# Side-chain changes in a minibinder for the pksF carrier domain

Target, the carrier domain of the reducing polyketide synthase pksF from Alternaria solani: QATDIVVEAIQTQLSSLLVVSKDDIDSQRAIYRYGVDSLVAVEMRNWFSKAIGADVGTADIMSDISIWLLAVKVAGKS

Starting minibinder, 91 residues: SLKEKRMLNMLKKVNDLFKKGRYKELEEARIEAGQQGLELDGYTLFSIFKKDDSLIMGFRDEKGKKKKVVADFKKDGPEDMLEKIIKTLRQ

Co-folded model of the target and the binder:
Amino acid sequence: QATDIVVEAIQTQLSSLLVVSKDDIDSQRAIYRYGVDSLVAVEMRNWFSKAIGADVGTADIMSDISIWLLAVKVAGKS
Amino acid sequence: SLKEKRMLNMLKKVNDLFKKGRYKELEEARIEAGQQGLELDGYTLFSIFKKDDSLIMGFRDEKGKKKKVVADFKKDGPEDMLEKIIKTLRQ
Repeated sequence: QATDIVVEAIQTQLSSLLVVSKDDIDSQRAIYRYGVDSLVAVEMRNWFSKAIGADVGTADIMSDISIWLLAVKVAGKS
Repeated sequence: SLKEKRMLNMLKKVNDLFKKGRYKELEEARIEAGQQGLELDGYTLFSIFKKDDSLIMGFRDEKGKKKKVVADFKKDGPEDMLEKIIKTLRQ
């Protein structure tokens, strides 16, 4: 299930960037609700391109789109 | 310092909102705080969120070195939280 794999990957990468447990990253929340700055958004964009091969803009990363919905979109592109 | 005062003012706001049970406003304040570029001792606050009664804050320096501060809304007043931040950043 491609979406589940992408959710897991996002949770792993975001938890690494924020220095928290993966269990702290709720897939039903938007990334920006973790109070992240624009540099985290750039790092996530670069990671999407490099690790997943998906072109995800910082505007989408900072939008109120849940991690799950973002993963759905990304799984449809890869 | 002015940077300490700015950090303390943010901590006072989030603590006040927690005590009042205004959790939607608390979330908005934390999101705003993470985007303000608050800095202390060469570290910039880059992530701030709440898990249960804990306030979890990420700080990053210019070289990308990261430090995490975990404070407890029930045990720590805003000044206690600032002290924890200062101690962590100066290690």

The target site combines nonpolar and aromatic residues (L18, V19, V20, Y32, Y34, L39, V40) with charged ones (D24, R29, R33, D37). The binder meets it with its second helix and three strands. Its first strand pairs, backbone to backbone, with the target's Y34, G35 and D37.

All structures and binding outcomes here come from computation, not from experiment. Each design alters the template, meaning the best binder so far, and is compared with it.

## 1. F49S

Q: What happens with F49S, in the binder's first strand?

A: The change is predicted to be strongly deleterious. Binder F49 rests against the target's V20, D24 and Y34, and with serine no reliable complex emerges. A small polar group probably cannot cover the surface that the ring does.

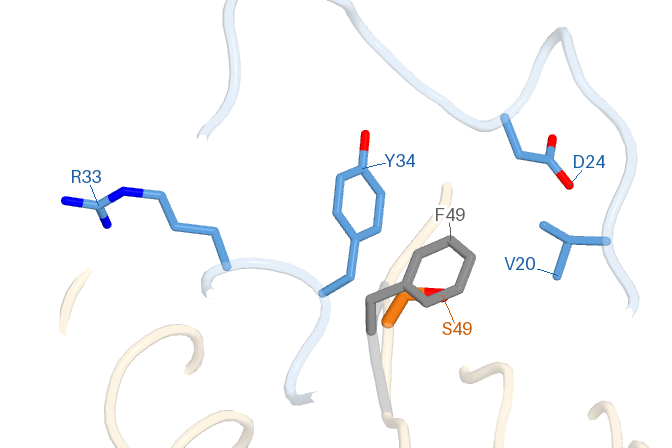
F49S is overlaid on the earlier pose near target V20, D24, R33 and Y34, with the old side chain gray, the new one orange and target residues blue. The close-ups each come from a single predicted structure, whose polar contacts are dashed; the text counts only contacts that most of the models share.

## 2. F46V+K51E

Q: How does F46V+K51E fare?

A: The pair is predicted to be highly deleterious, leaving the binder's placement uncertain. In the template, F46 contacts target L18 and V40, while K51 forms a salt bridge with target D24. Valine has less reach and glutamate reverses the charge, so either could be responsible.

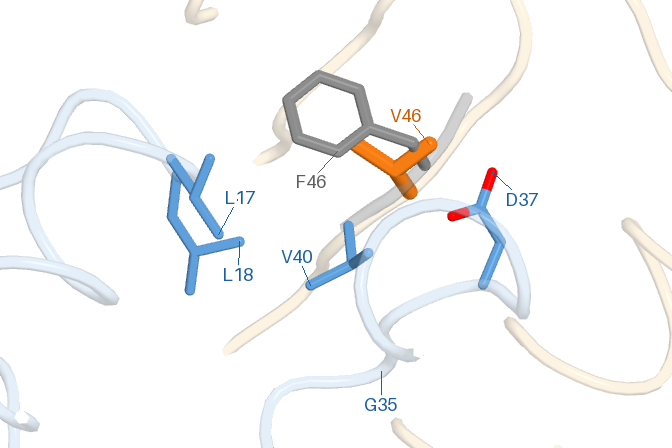
F46V is overlaid on the earlier pose beside target L17, L18, G35, D37 and V40.

## 3. K24D

Q: What does K24D do in the binder's second helix?

A: It is predicted to be beneficial, and this design becomes the template. Neither side chain keeps a lasting contact with the target, and binder F49 stops touching the target's D24. The contacts do not explain the gain.

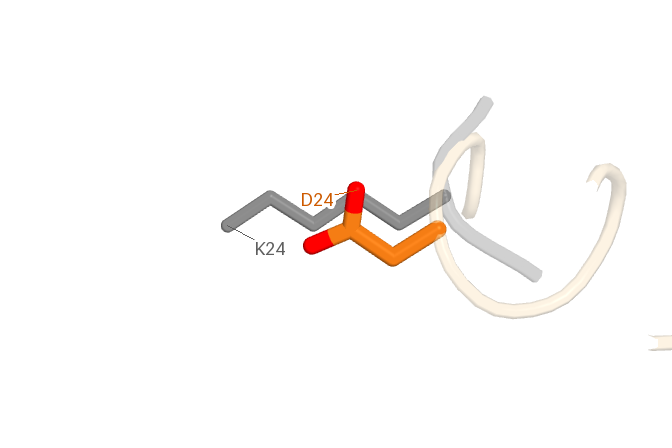
K24D is shown with no target residue close enough to draw.

## 4. E27D+F49Y

Q: Does E27D+F49Y alter the prediction?

A: Yes, a strongly deleterious effect is predicted, with no dependable binding arrangement. Binder E27 forms salt bridges with target R29 and R33, and aspartate offers the same charge at shorter reach. Tyrosine adds a hydroxyl to the ring that meets target V20 and Y34. Their effects cannot be separated.

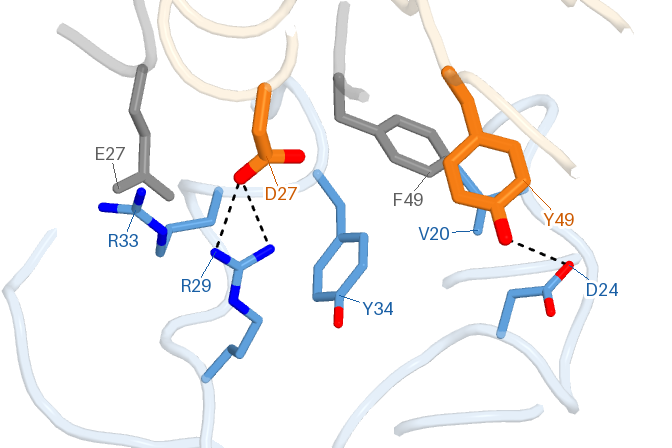
F49Y and E27D appear with target V20, D24, R29, R33 and Y34.

## 5. F49L+K66D

Q: What follows from F49L+K66D?

A: These changes are predicted to be severely deleterious, and the complex cannot be modelled with confidence. Leucine stays nonpolar but lacks a flat ring to lay against target V20 and Y34. Binder K66, in the third strand, touches target V19 and hydrogen-bonds to the backbone of target L17, a role that short, acidic aspartate seems unlikely to fill.

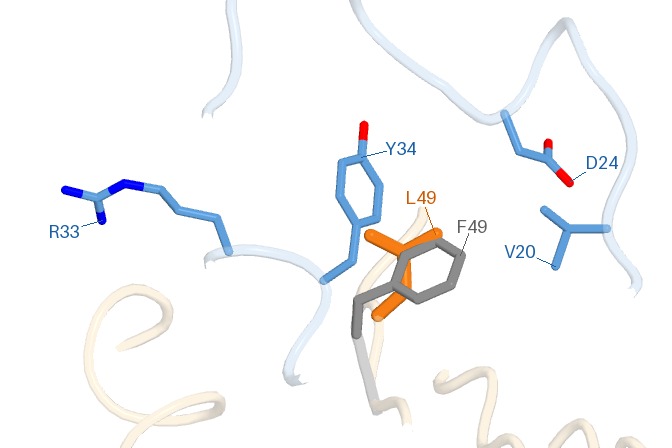
F49L is superimposed on the earlier pose near target V20, D24, R33 and Y34.

## 6. F46V

Q: What does F46V do by itself?

A: Even alone, it is predicted to be strongly deleterious, yielding no trustworthy pose. Binder F46 contacts target L18 and V40 while its backbone bonds to target D37. Valine generally suits strands, so the likelier problem is lost nonpolar coverage. This change may be enough to explain design 2.

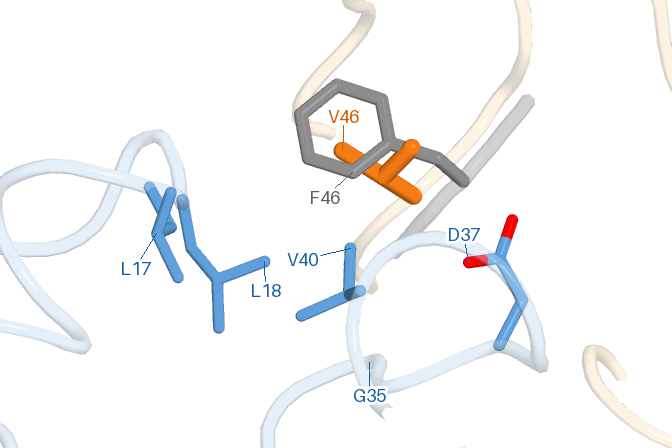
F46V is drawn with target L17, L18, G35, D37 and V40.

## 7. G34H+K51N

Q: How does the binder respond to G34H+K51N?

A: The prediction is sharply deleterious, with no well-defined docking. Binder G34, in the second helix, just grazes target G35, V36 and D37, where a histidine ring may not fit. Asparagine at 51 also removes the charge that pairs with target D24. Either could contribute.

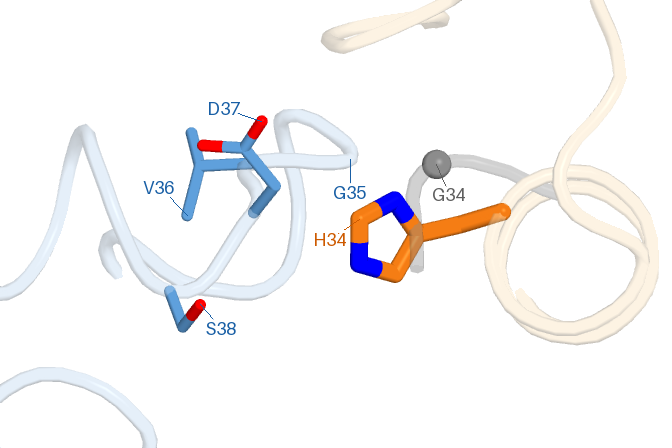
G34H appears beside target G35, V36, D37 and S38.

## 8. R60H

Q: What is the effect of R60H, in the second strand?

A: It is predicted to be highly deleterious. Binder R60 makes a salt bridge with target D37 and lies against target L39, whereas the variant has no reliable placement. Histidine is shorter and mostly uncharged, so it probably replaces neither role.

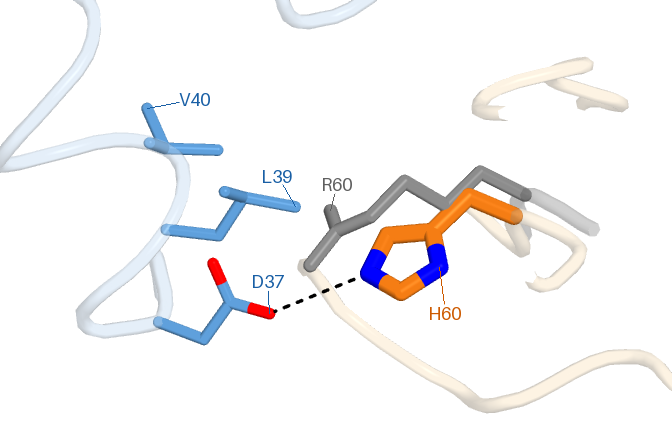
R60H is shown with target D37, L39 and V40.

## 9. L45E+F49H

Q: What comes of L45E+F49H?

A: A strongly deleterious result is predicted, and the pose is unresolved. Binder L45 only brushes target D37, so glutamate could bring like charges together. Histidine keeps a ring for target V20 and Y34, but a smaller, more polar one. Neither change is tested alone.

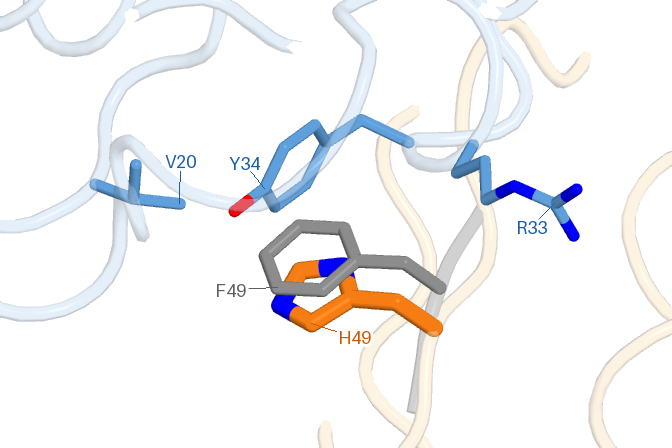
F49H is laid over the earlier pose near target V20, R33 and Y34.

## 10. E27V+R60K

Q: Where does E27V+R60K leave the design?

A: The combination is predicted to be severely deleterious, with no convincing complex. Valine cannot make the template's salt bridges to target R29 and R33. Lysine keeps the positive charge for target D37 but lacks arginine's broad hydrogen-bonding tip. Its share of the loss is unknown.

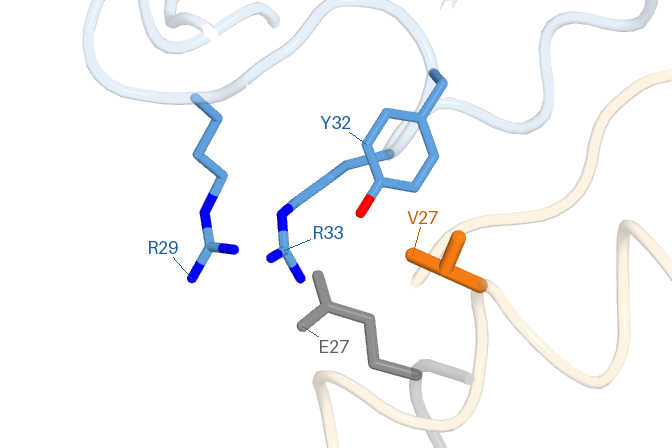
E27V is drawn beside target R29, Y32 and R33.

## 11. S47Y+K66F

Q: What about S47Y+K66F?

A: Together they are predicted to be strongly deleterious, and the binder's position becomes uncertain. In the template, S47 hydrogen-bonds to the backbone of target Y34, and K66 to that of target L17. Tyrosine may crowd the paired strand, while phenylalanine's ring cannot donate such a bond.

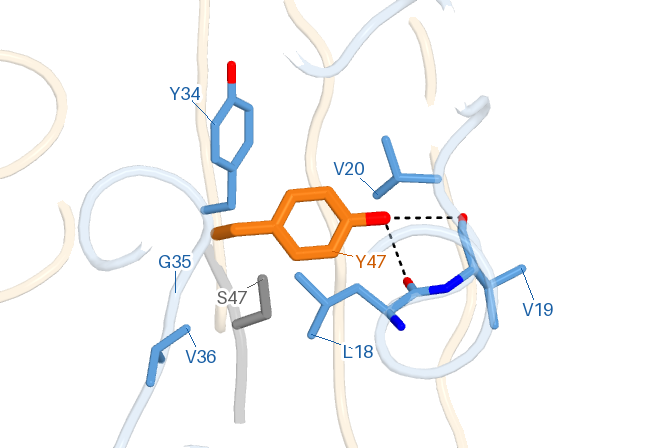
S47Y appears with target L18, V19, V20, Y34, G35 and V36.

## 12. L40V+G58A

Q: How does L40V+G58A compare with the template?

A: It is predicted to be strongly beneficial, and both changes are carried forward. Binder position 40, in a loop, has no persistent target contact before or after. In the second strand, the new A58 lightly touches target L18, and binder K68 gains side-chain contact with target V19. The added methyl may fill a small gap or steady the strand, but neither change can be credited alone.

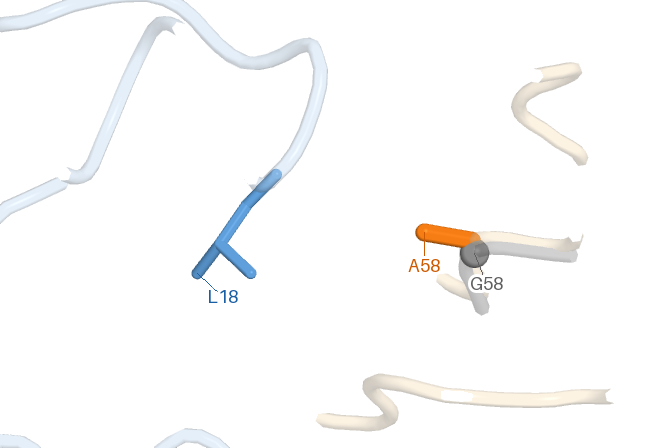
G58A is shown next to target L18.

## 13. E27K

Q: What does the charge reversal E27K do?

A: It is predicted to be deleterious. The salt bridges with target R29 and R33 give way to one with target D64, plus contact with target Y32. Binder I31 also loses touch with target R33, and binder K68 with target V19. The new partners apparently do not make up for these losses.

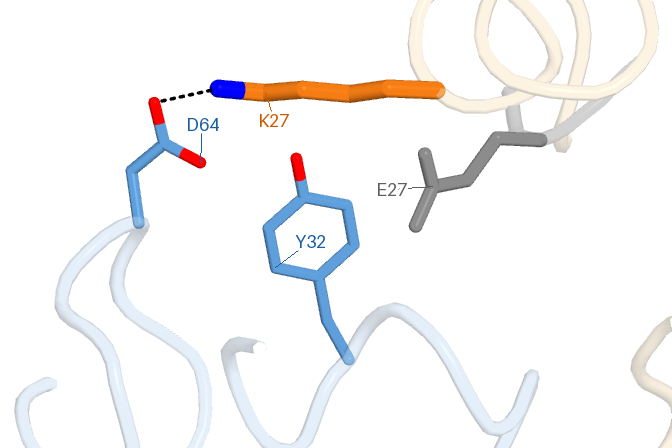
E27K is shown with target Y32 and D64, with the old binder overlaid on the new pose.

## 14. E32K

Q: And E32K, in the same helix?

A: This change is predicted to be neutral, so the template stays. Neither side chain engages the target consistently, which may be why its charge matters little.

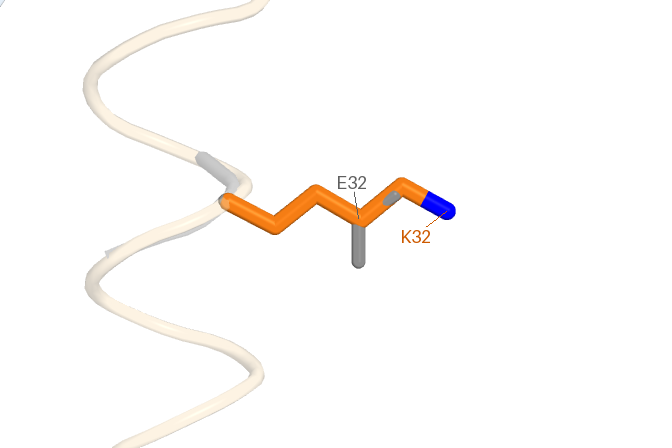
E32K is shown without target residues, as none is near enough.

## 15. R30L+A33S

Q: What results from R30L+A33S, in the second helix?

A: A beneficial effect is predicted, and both changes join the template. Binder R30 sits near the similarly positive target R29, whereas leucine just grazes target G35. Binder position 33 makes no lasting contact either way. Relief of repulsion is plausible, although A33S may also contribute.

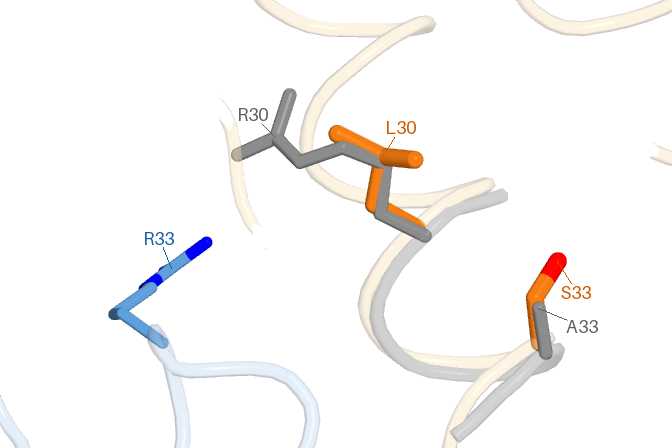
R30L and A33S are drawn with target R33.

## 16. I31E+K51R

Q: How does I31E+K51R perform?

A: The pair is predicted to be strongly deleterious. Binder I31 lies against target Y32 and R33, but glutamate instead hydrogen-bonds to target S38. Binder E27 loses its salt bridges, and binder I48 its backbone bond to target Y34. Binder Y23 now meets target Y32 and R33, and binder L26 meets target G35, suggesting a shifted helix. Because R51 keeps the salt bridge to target D24, I31E is the likelier cause, though it is not isolated.

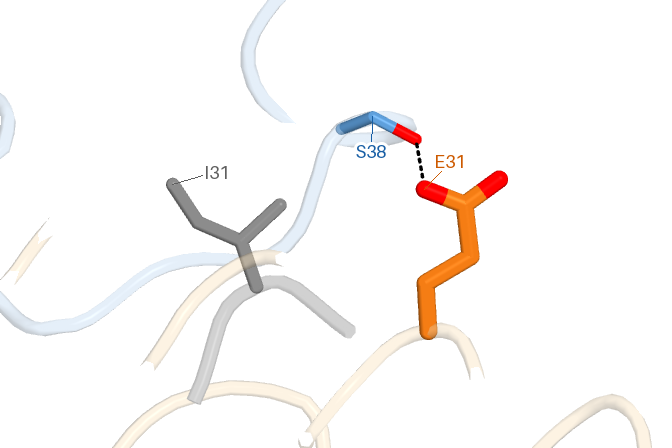
I31E is shown with target S38, with the old binder superimposed on the new pose.

## 17. F46L+F49Y

Q: What happens with F46L+F49Y?

A: The outcome is predicted to be highly deleterious. Binder L46 retains contact with target V40 and the backbone bond to target D37, but no longer reaches target L18. Binder Y49 still meets target V20 and Y34, while binder R60 loses its salt bridge to target D37. Reduced coverage at 46 would fit the F46V result, but tyrosine may share responsibility.

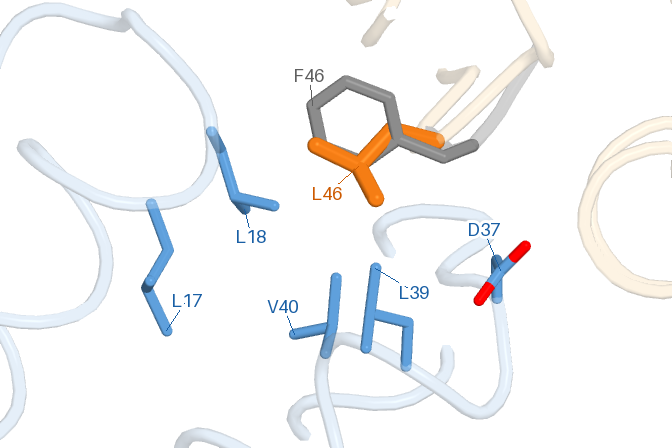
F46L appears with target L17, L18, D37, L39 and V40.

## What this target wants from a binder

The best design is design 15, which carries K24D+R30L+A33S+L40V+G58A. It is predicted to bind far better than the start, with a confidently modelled interface.

Final sequence: SLKEKRMLNMLKKVNDLFKKGRYDELEEALIESGQQGLEVDGYTLFSIFKKDDSLIMAFRDEKGKKKKVVADFKKDGPEDMLEKIIKTLRQ

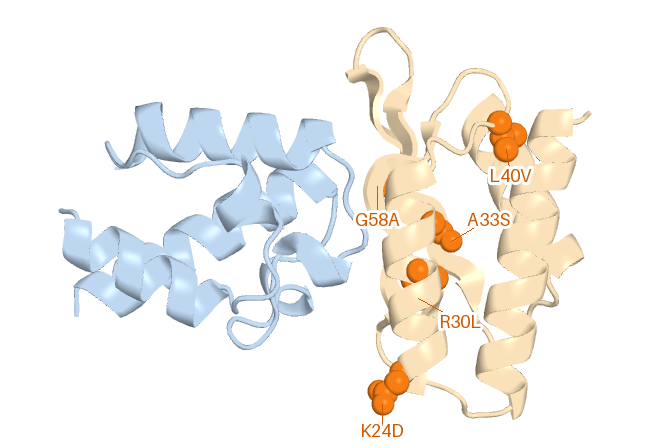
The final complex shows the target in pale blue, the binder in pale orange and side chains that differ from the start as orange spheres.

The predictions favor a binder strand paired with the target backbone around Y34, G35 and D37, carrying phenylalanine at 46 for target L18 and V40, and at 49 for target V20 and Y34. They also favor complementary charges: glutamate at 27 for target R29 and R33, and arginine at 60 for target D37. Binder E28 adds a salt bridge to target R33 in the final model.

With less certainty, since these positions change only in pairs, the predictions favor nonpolar I31, small G34 and S47, a positive residue at 51 facing target D24, and K66 for the backbone of target L17.

They disfavor shrinking either phenylalanine, shortening R60 to histidine or reversing the charge at 27. The predicted gains come from positions with little direct contact, and include adding a methyl near target L18 and removing a positive charge near target R29, each alongside another change.